The target was glutaredoxin from Candidatus Lokiarchaeota.

Target sequence: MYEDIDFIEEDGKIATNELTVFALSTCGFCRRGLNFLRENEVKFRYVYVDKIDIEKKSKIKESLKKKFNRRVAFPFLVCNDEKAIVGFVKSDWEEICGL

Starting binder sequence: SDEEAVEEIMILIDEIHDAIEYIRKYSKDSKEAKRKYRILKKIARSLKRIVKRELRKAKDSRSRELLEQYYEDLEFILRLMNNLIKLLEALR

This is the structural model for those sequences.
């Protein structure tokens, strides 16, 4: 599903879950979510889907919608390839990170 | 419902993000890009007013959190477009 995506890997002490963030570079809350993970030393990977082709962005959104049965909005946080959190909701992100 | 309003606003914000990138990539010159960014700014301002109105009506705490995020993202988008227009004005 994600084989064609060049994720940026960010290391961290907290690696309880495998976290993948789909983001837009033009989105302020996406930056807040990524910074939240960095500040709390959480291991994650991410991609700015708007920096790849718009057609590829659309395919990624369709794949995520189909897999998680949810409308896709950014930031879109995937946990262990099983659970998705839509938007930067700080309490939800704290919970998923074990904070 | 609160959830329906949040979803519709989410879709519109995503379309604005797409439009910003489309204008950046595919405008023929800086004059066309500036014109399109000015139009998109008007749309973003209108959506910001809608979000604020929905925020006052929202009963659900999760919906309120998302609406607050969308309001702030629209403020960021407007600043971004202002900076892009300034950059394009500096080019000749």
């Amino acid at each position: 599903m994600y084989e064609d995506i060049d994720f940026i890997e960010e290391d961290g002490k907290i690696a309880t879950n495998e976290l993948t963030v789909f983001a837009l570079s033009t989105c302020g809350f996406c930056r807040r979510g990524l910074n939240f993970l960095r500040e709390n030393e959480v291991k994650f990977r991410y991609v700015y889907v708007d920096k790849i082709d718009i057609e590829k962005k659309s395919k990624i959104k369709e794949s995520l919608k189909k897999k998680f049965n949810r409308r896709v909005a950014f930031p879109f946080l995937v946990c262990n390839d099983e659970k998705a959190i839509v938007g930067f909701v700080k309490s939800d992100w704290e919970e998923i990170c074990g904070l | 419902s609160d959830e329906e309003a949040v979803e519709e606003i989410m879709i519109l914000i995503d379309e604005i993000h797409d439009a910003i990138e489309y204008i950046r990539k595919y405008s023929k010159d800086s004059k066309e890009a500036k014109r399109k960014y000015r139009i998109l700014k008007k749309i973003a301002r209108s959506l910001k007013r809608i979000v604020k109105r929905e925020l006052r009506k929202a009963k659900d705490s999760r919906s309120r959190e998302l609406l607050e995020q969308y309001y702030e993202d629209l403020e960021f988008i407007l600043r971004l477009m202002n900076n892009l227009i300034k950059l394009l004005e500096a080019l000749r």

All structures and outcomes described here were predicted by computation, and none was measured in an experiment.

The first mutant changed the binder's M to A at position 10 and F to D at position 76, and was predicted to be neutral. Neither it nor the starting design could be placed reliably on the target, and the starting design remained the template.

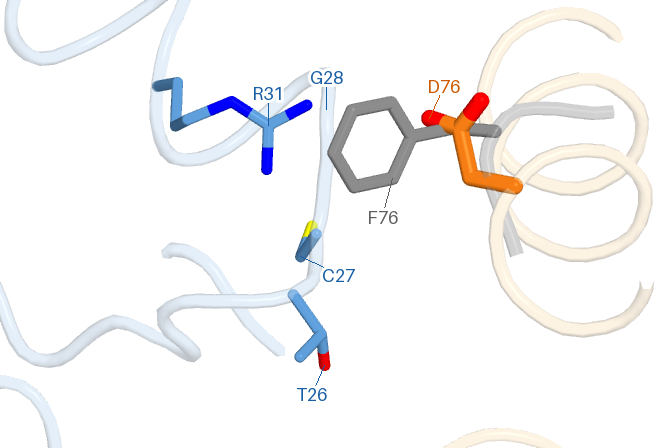
F to D at position 76, with the old side chain in gray, the new one in orange and target T26, C27, G28 and R31 in blue. Each close-up shows one of several predicted models, with close polar atoms joined by dashes; the discussion ignores those that don't recur across predictions.

Combining D to N at position 18, I to R at position 20, R to F at position 62 and L to S at position 80 was computed to be unfavorable. With the binding mode still uncertain, no contact could explain the decline.

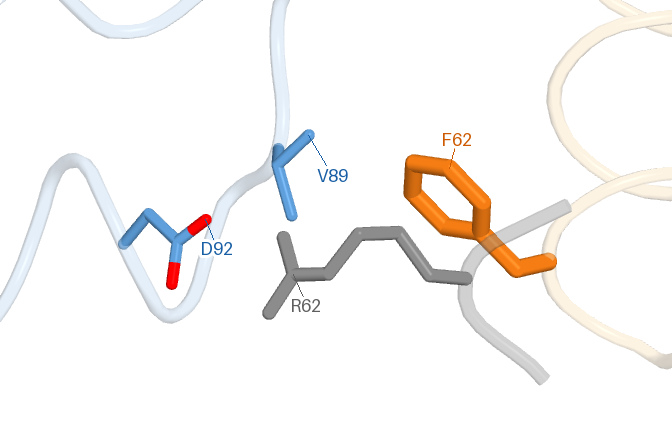
R to F at position 62, with target V89 and D92.

A mutant with K to E at position 25, E to S at position 65, D to S at position 73 and L to F at position 80 came out level with the template. It too lacked a dependable placement.

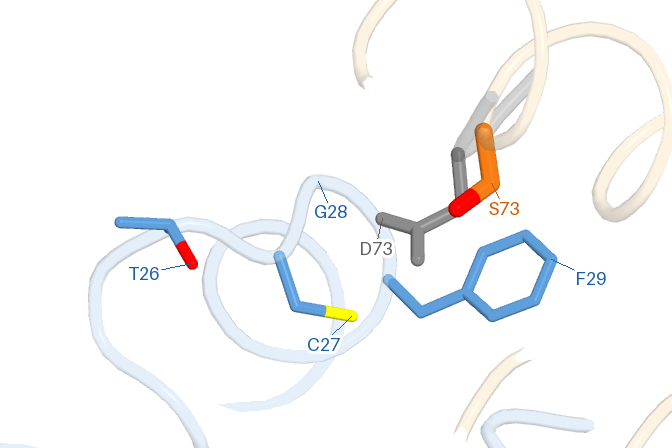
D to S at position 73, with target T26 through F29.

Q to H at position 69 with I to R at position 77 was predicted to be neutral. These helix 3 mutations left the interface undefined and were not kept.

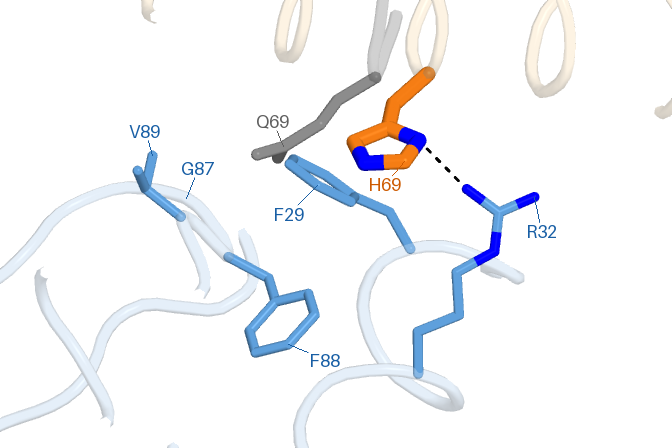
Q to H at position 69, with target F29, R32 and V89.

D to S at both positions 14 and 73 was predicted to be tolerated, without gain. Contacts did emerge, with binder S14 in helix 1 against target A73 and binder S73 in helix 3 against target F29, but the template was unchanged.

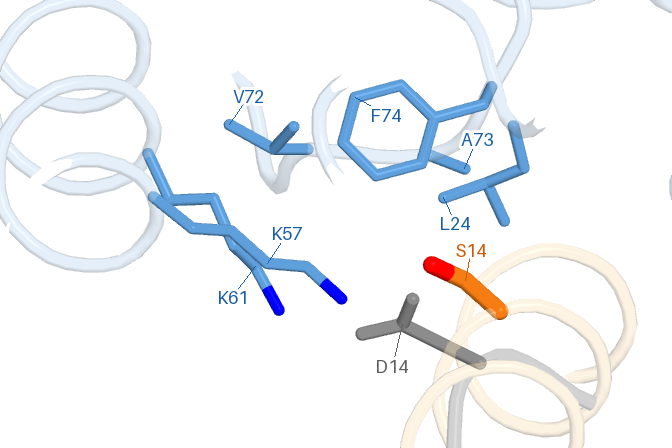
D to S at position 14, with target K61, A73 and F74.

D to E at position 14, R to L at position 24, E to K at position 72 and L to A at position 80 together came out behind in the prediction. There was no reliable complex from which to infer a cause.

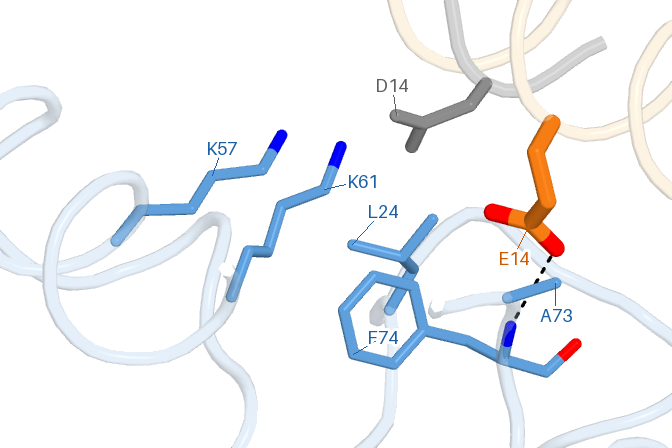
D to E at position 14, with target K57, K61 and F74.

Q to G at position 69 with L to A at position 91 was predicted to be highly advantageous, and this mutant became the template. The binder now had a defined position, with its G69 grazing target F29 and R32 and its A91 making no lasting contact. Removing the side chain at 69 may have let helix 3 approach the target, although neither mutation was tested alone.

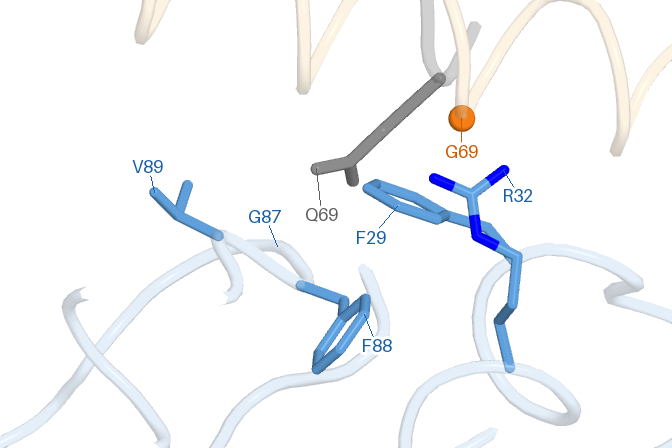
Q to G at position 69, with target F29, R32 and V89.

M to F at position 10 with F to L at position 76 was predicted to be severely damaging. In the template, binder M10 lay against target A73 and V86, and binder F76 against target T26 and G28. The mutant could no longer be placed reliably, possibly because a rigid ring at 10 did not fit where flexible methionine had.

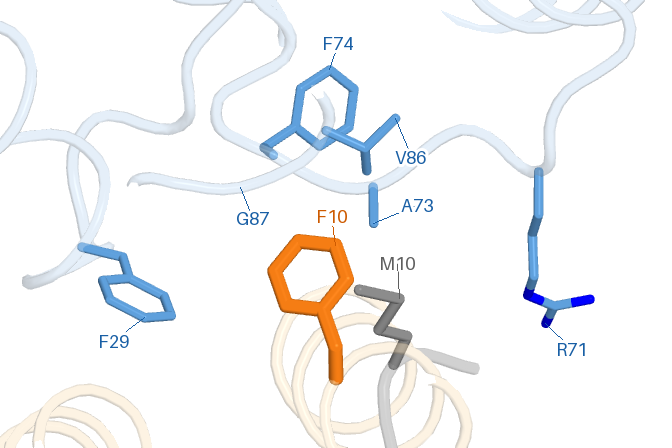
M to F at position 10, with target A73, F74 and V86.

The next mutant carried I to V at position 11, R to K at position 62, D to S at position 73 and F to D at position 76. It came out ahead in the prediction and became the template. The hydrogen bond to the backbone of target G28 passed from binder D73 to D76, replacing aromatic packing with a carboxylate, a group well suited to backbone amides. Binder S73 only brushed target C27 and F29, while V11 retained contact with target R71 and K62 kept the salt bridge to target D92. Elsewhere, binder K25 gained a salt bridge to target D53, and binder H17 lost its contacts with target T26 and C27. No single mutation could be credited.

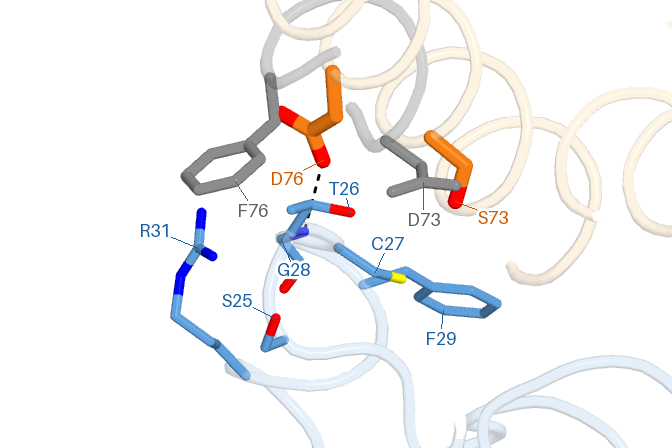
F to D at position 76 and D to S at position 73, with target S25 through F29.

V to S at position 11 with Y to R at position 70 was computed to be strongly unfavorable. Local contacts did not explain this: binder residue 11 still met target R71, and residue 70 still rested on target F29 and hydrogen-bonded to the backbone of F74. Binder E21 did, however, lose its packing against target D50 and K57.

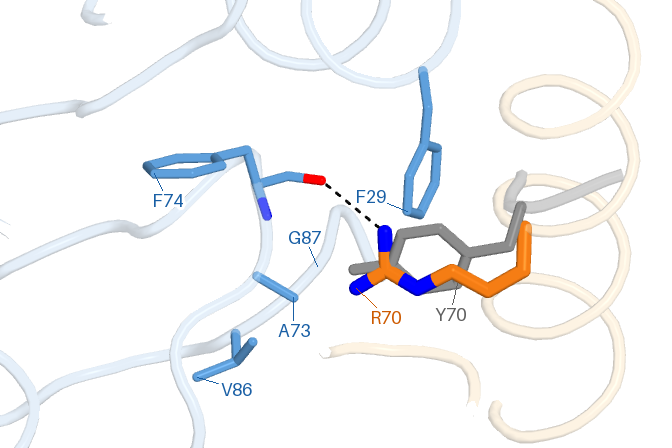
Y to R at position 70, with target F29 and F74.

With K to I at position 62 and D to N at position 76, the binder came out far behind in the prediction. It shifted on the target, and neither new residue held a persistent contact. Both mutations removed a charge, and losing the salt bridge to target D92 and the hydrogen bond to target G28 plausibly loosened helix 3.

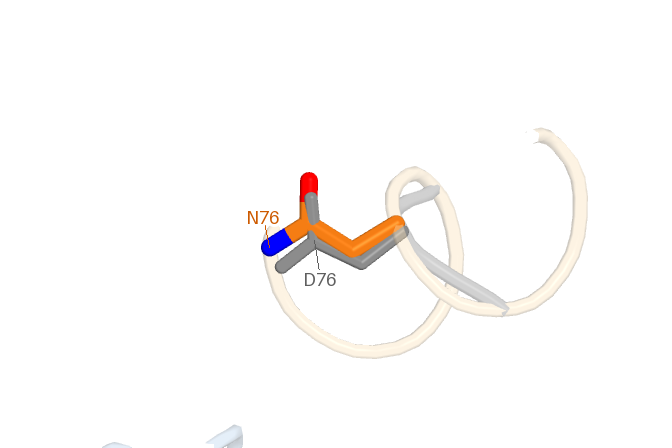
D to N at position 76, with the old binder superimposed on the new pose.

K to Y at position 25 with D to L at position 76 was predicted to be highly deleterious. Binder K25 had formed salt bridges with target D53 and E55, whereas tyrosine found no stable partner. Binder L76 touched target C27, but its side chain could not hydrogen-bond to G28. Either polar loss could have contributed.

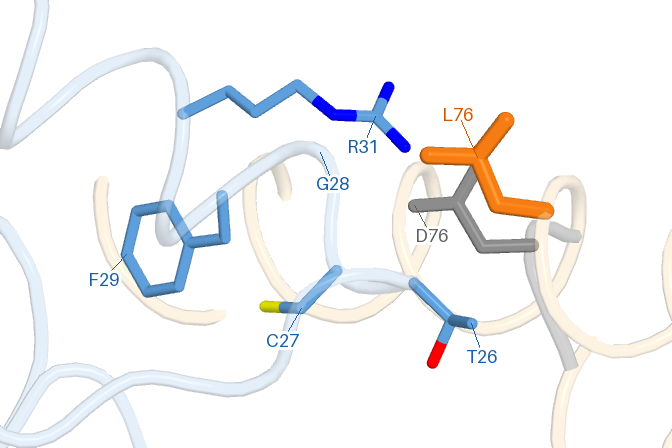
D to L at position 76, with target C27 and G28.

Y to E at position 26 with E to F at position 65 was computed to be very unfavorable, and no trustworthy binding mode remained. Binder Y26 had hydrogen-bonded to target E55, which a glutamate might repel. Binder E65 had contacted target V89 and made a hydrogen bond to the K90 backbone, which a phenyl ring could not replace.

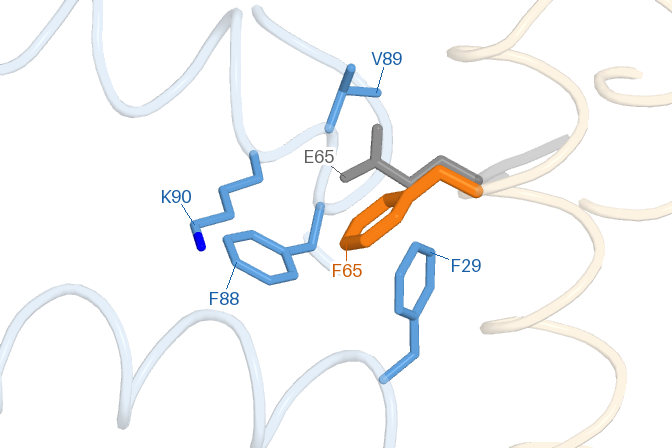
E to F at position 65, with target V89 and K90.

A mutant combining E to D at position 65, L to E at position 66, G to E at position 69 and E to D at position 72 fell far behind in the prediction. Binder L66 had covered the nonpolar patch of target F29, G87 and V89. The binder moved, its E66 and E69 pairing with target R32 and R31, respectively, while its shorter D65 and D72 disengaged. The patch probably accommodated charge poorly, and the new salt bridges did not compensate.

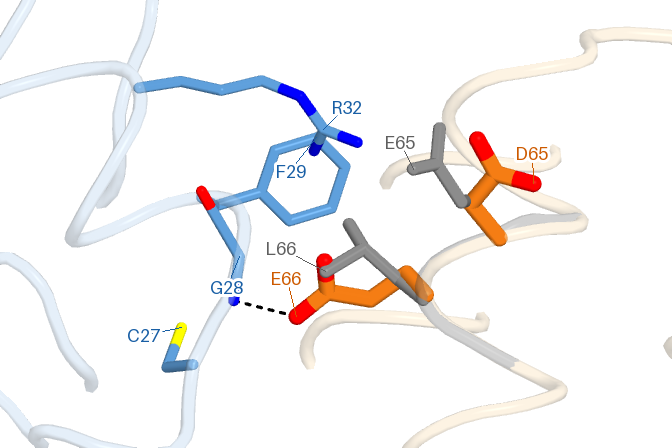
L to E at position 66 and E to D at position 65, with target G28, F29 and R32 and the old binder superimposed on the new pose.

E to Q at position 21, K to A at position 62, L to F at position 66 and E to D at position 72 were jointly predicted to be very damaging. Binder Q21 exchanged a salt bridge with target K57 for hydrogen bonds, and A62 lost the bridge to target D92. Binder F66 still covered the nonpolar patch, and D72 still paired with target R32 but left G28. The lost charge pairs were a plausible, though not isolated, cause.

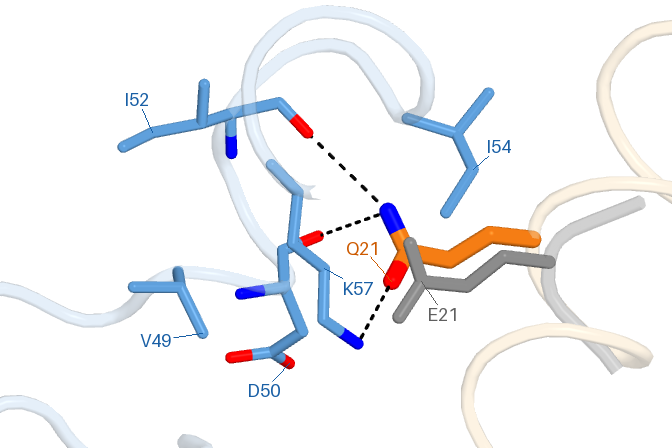
E to Q at position 21, with target D50, I54 and K57.

M to A at position 10 with D to S at position 14 was predicted to be beneficial and was carried forward. Binder A10 only skimmed target A73 and no longer reached V86. Binder S14 replaced a salt bridge to target K61 with a hydrogen bond and settled against F74. Binder D18 gained contact with target I54, although E7 left target R71 and Y70 lost its hydrogen bond to target F74. Smaller side chains may have seated helix 1 better. Both mutations had appeared in earlier neutral mutants, suggesting that their value depended on context.

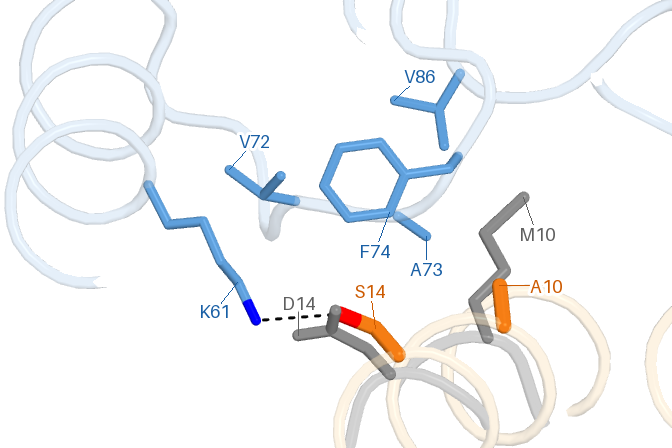
D to S at position 14 and M to A at position 10, with target K61, A73, F74 and V86.

R to K at position 79 with L to A at position 88 was predicted to be neutral and was not retained. Neither helix 3 position engaged the target consistently before or after mutation.

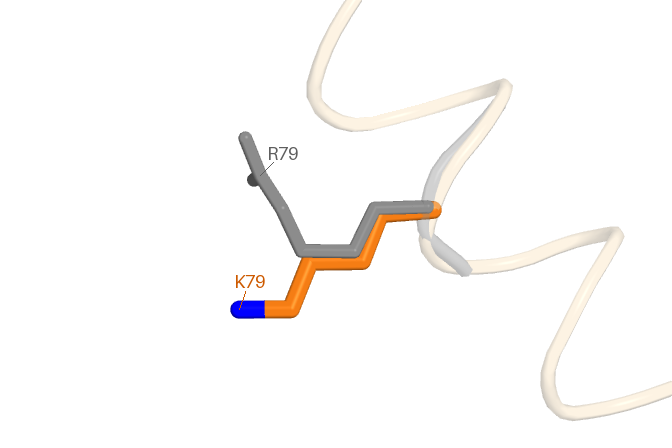
R to K at position 79 in close-up.

The best design overall came out far ahead of the start, with a confidently predicted interface. It differed from the start by A10, V11, S14, K62, G69, S73, D76 and A91.

Final binder sequence: SDEEAVEEIAVLISEIHDAIEYIRKYSKDSKEAKRKYRILKKIARSLKRIVKRELRKAKDSKSRELLEGYYESLEDILRLMNNLIKLLEAAR

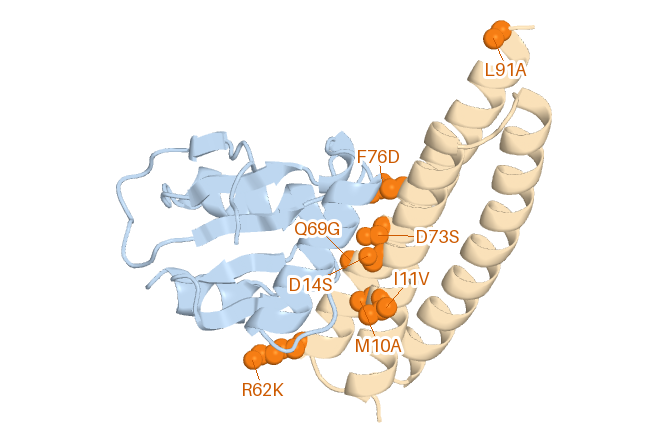
The final complex, with the target in pale blue, the binder in pale orange and side chains that differ from the start as orange spheres.

Overall, the predictions favored a binder that engaged this target through helices 1 and 3. On helix 3, they favored hydrophobic L66 and aromatic Y70 against target F29, flanked by charged side chains: K62 for target D92, E72 for target R32, and E65 and D76 for the backbone of target K90 and G28, respectively. On helix 1, acidic E8, D18 and E21 complemented the target's basic R71, K57 and K61, while basic K25 and hydrogen-bonding Y26 met target D53 and E55. Small residues were preferred at binder positions 10, 14 and 69. Because mutations were always made in groups, each preference remained an inference. The predictions disfavored mutants that put an aromatic ring at position 10, introduced charge at 66, 69 or 70, or removed the polar pairings at 21, 25, 26, 62, 65 and 76.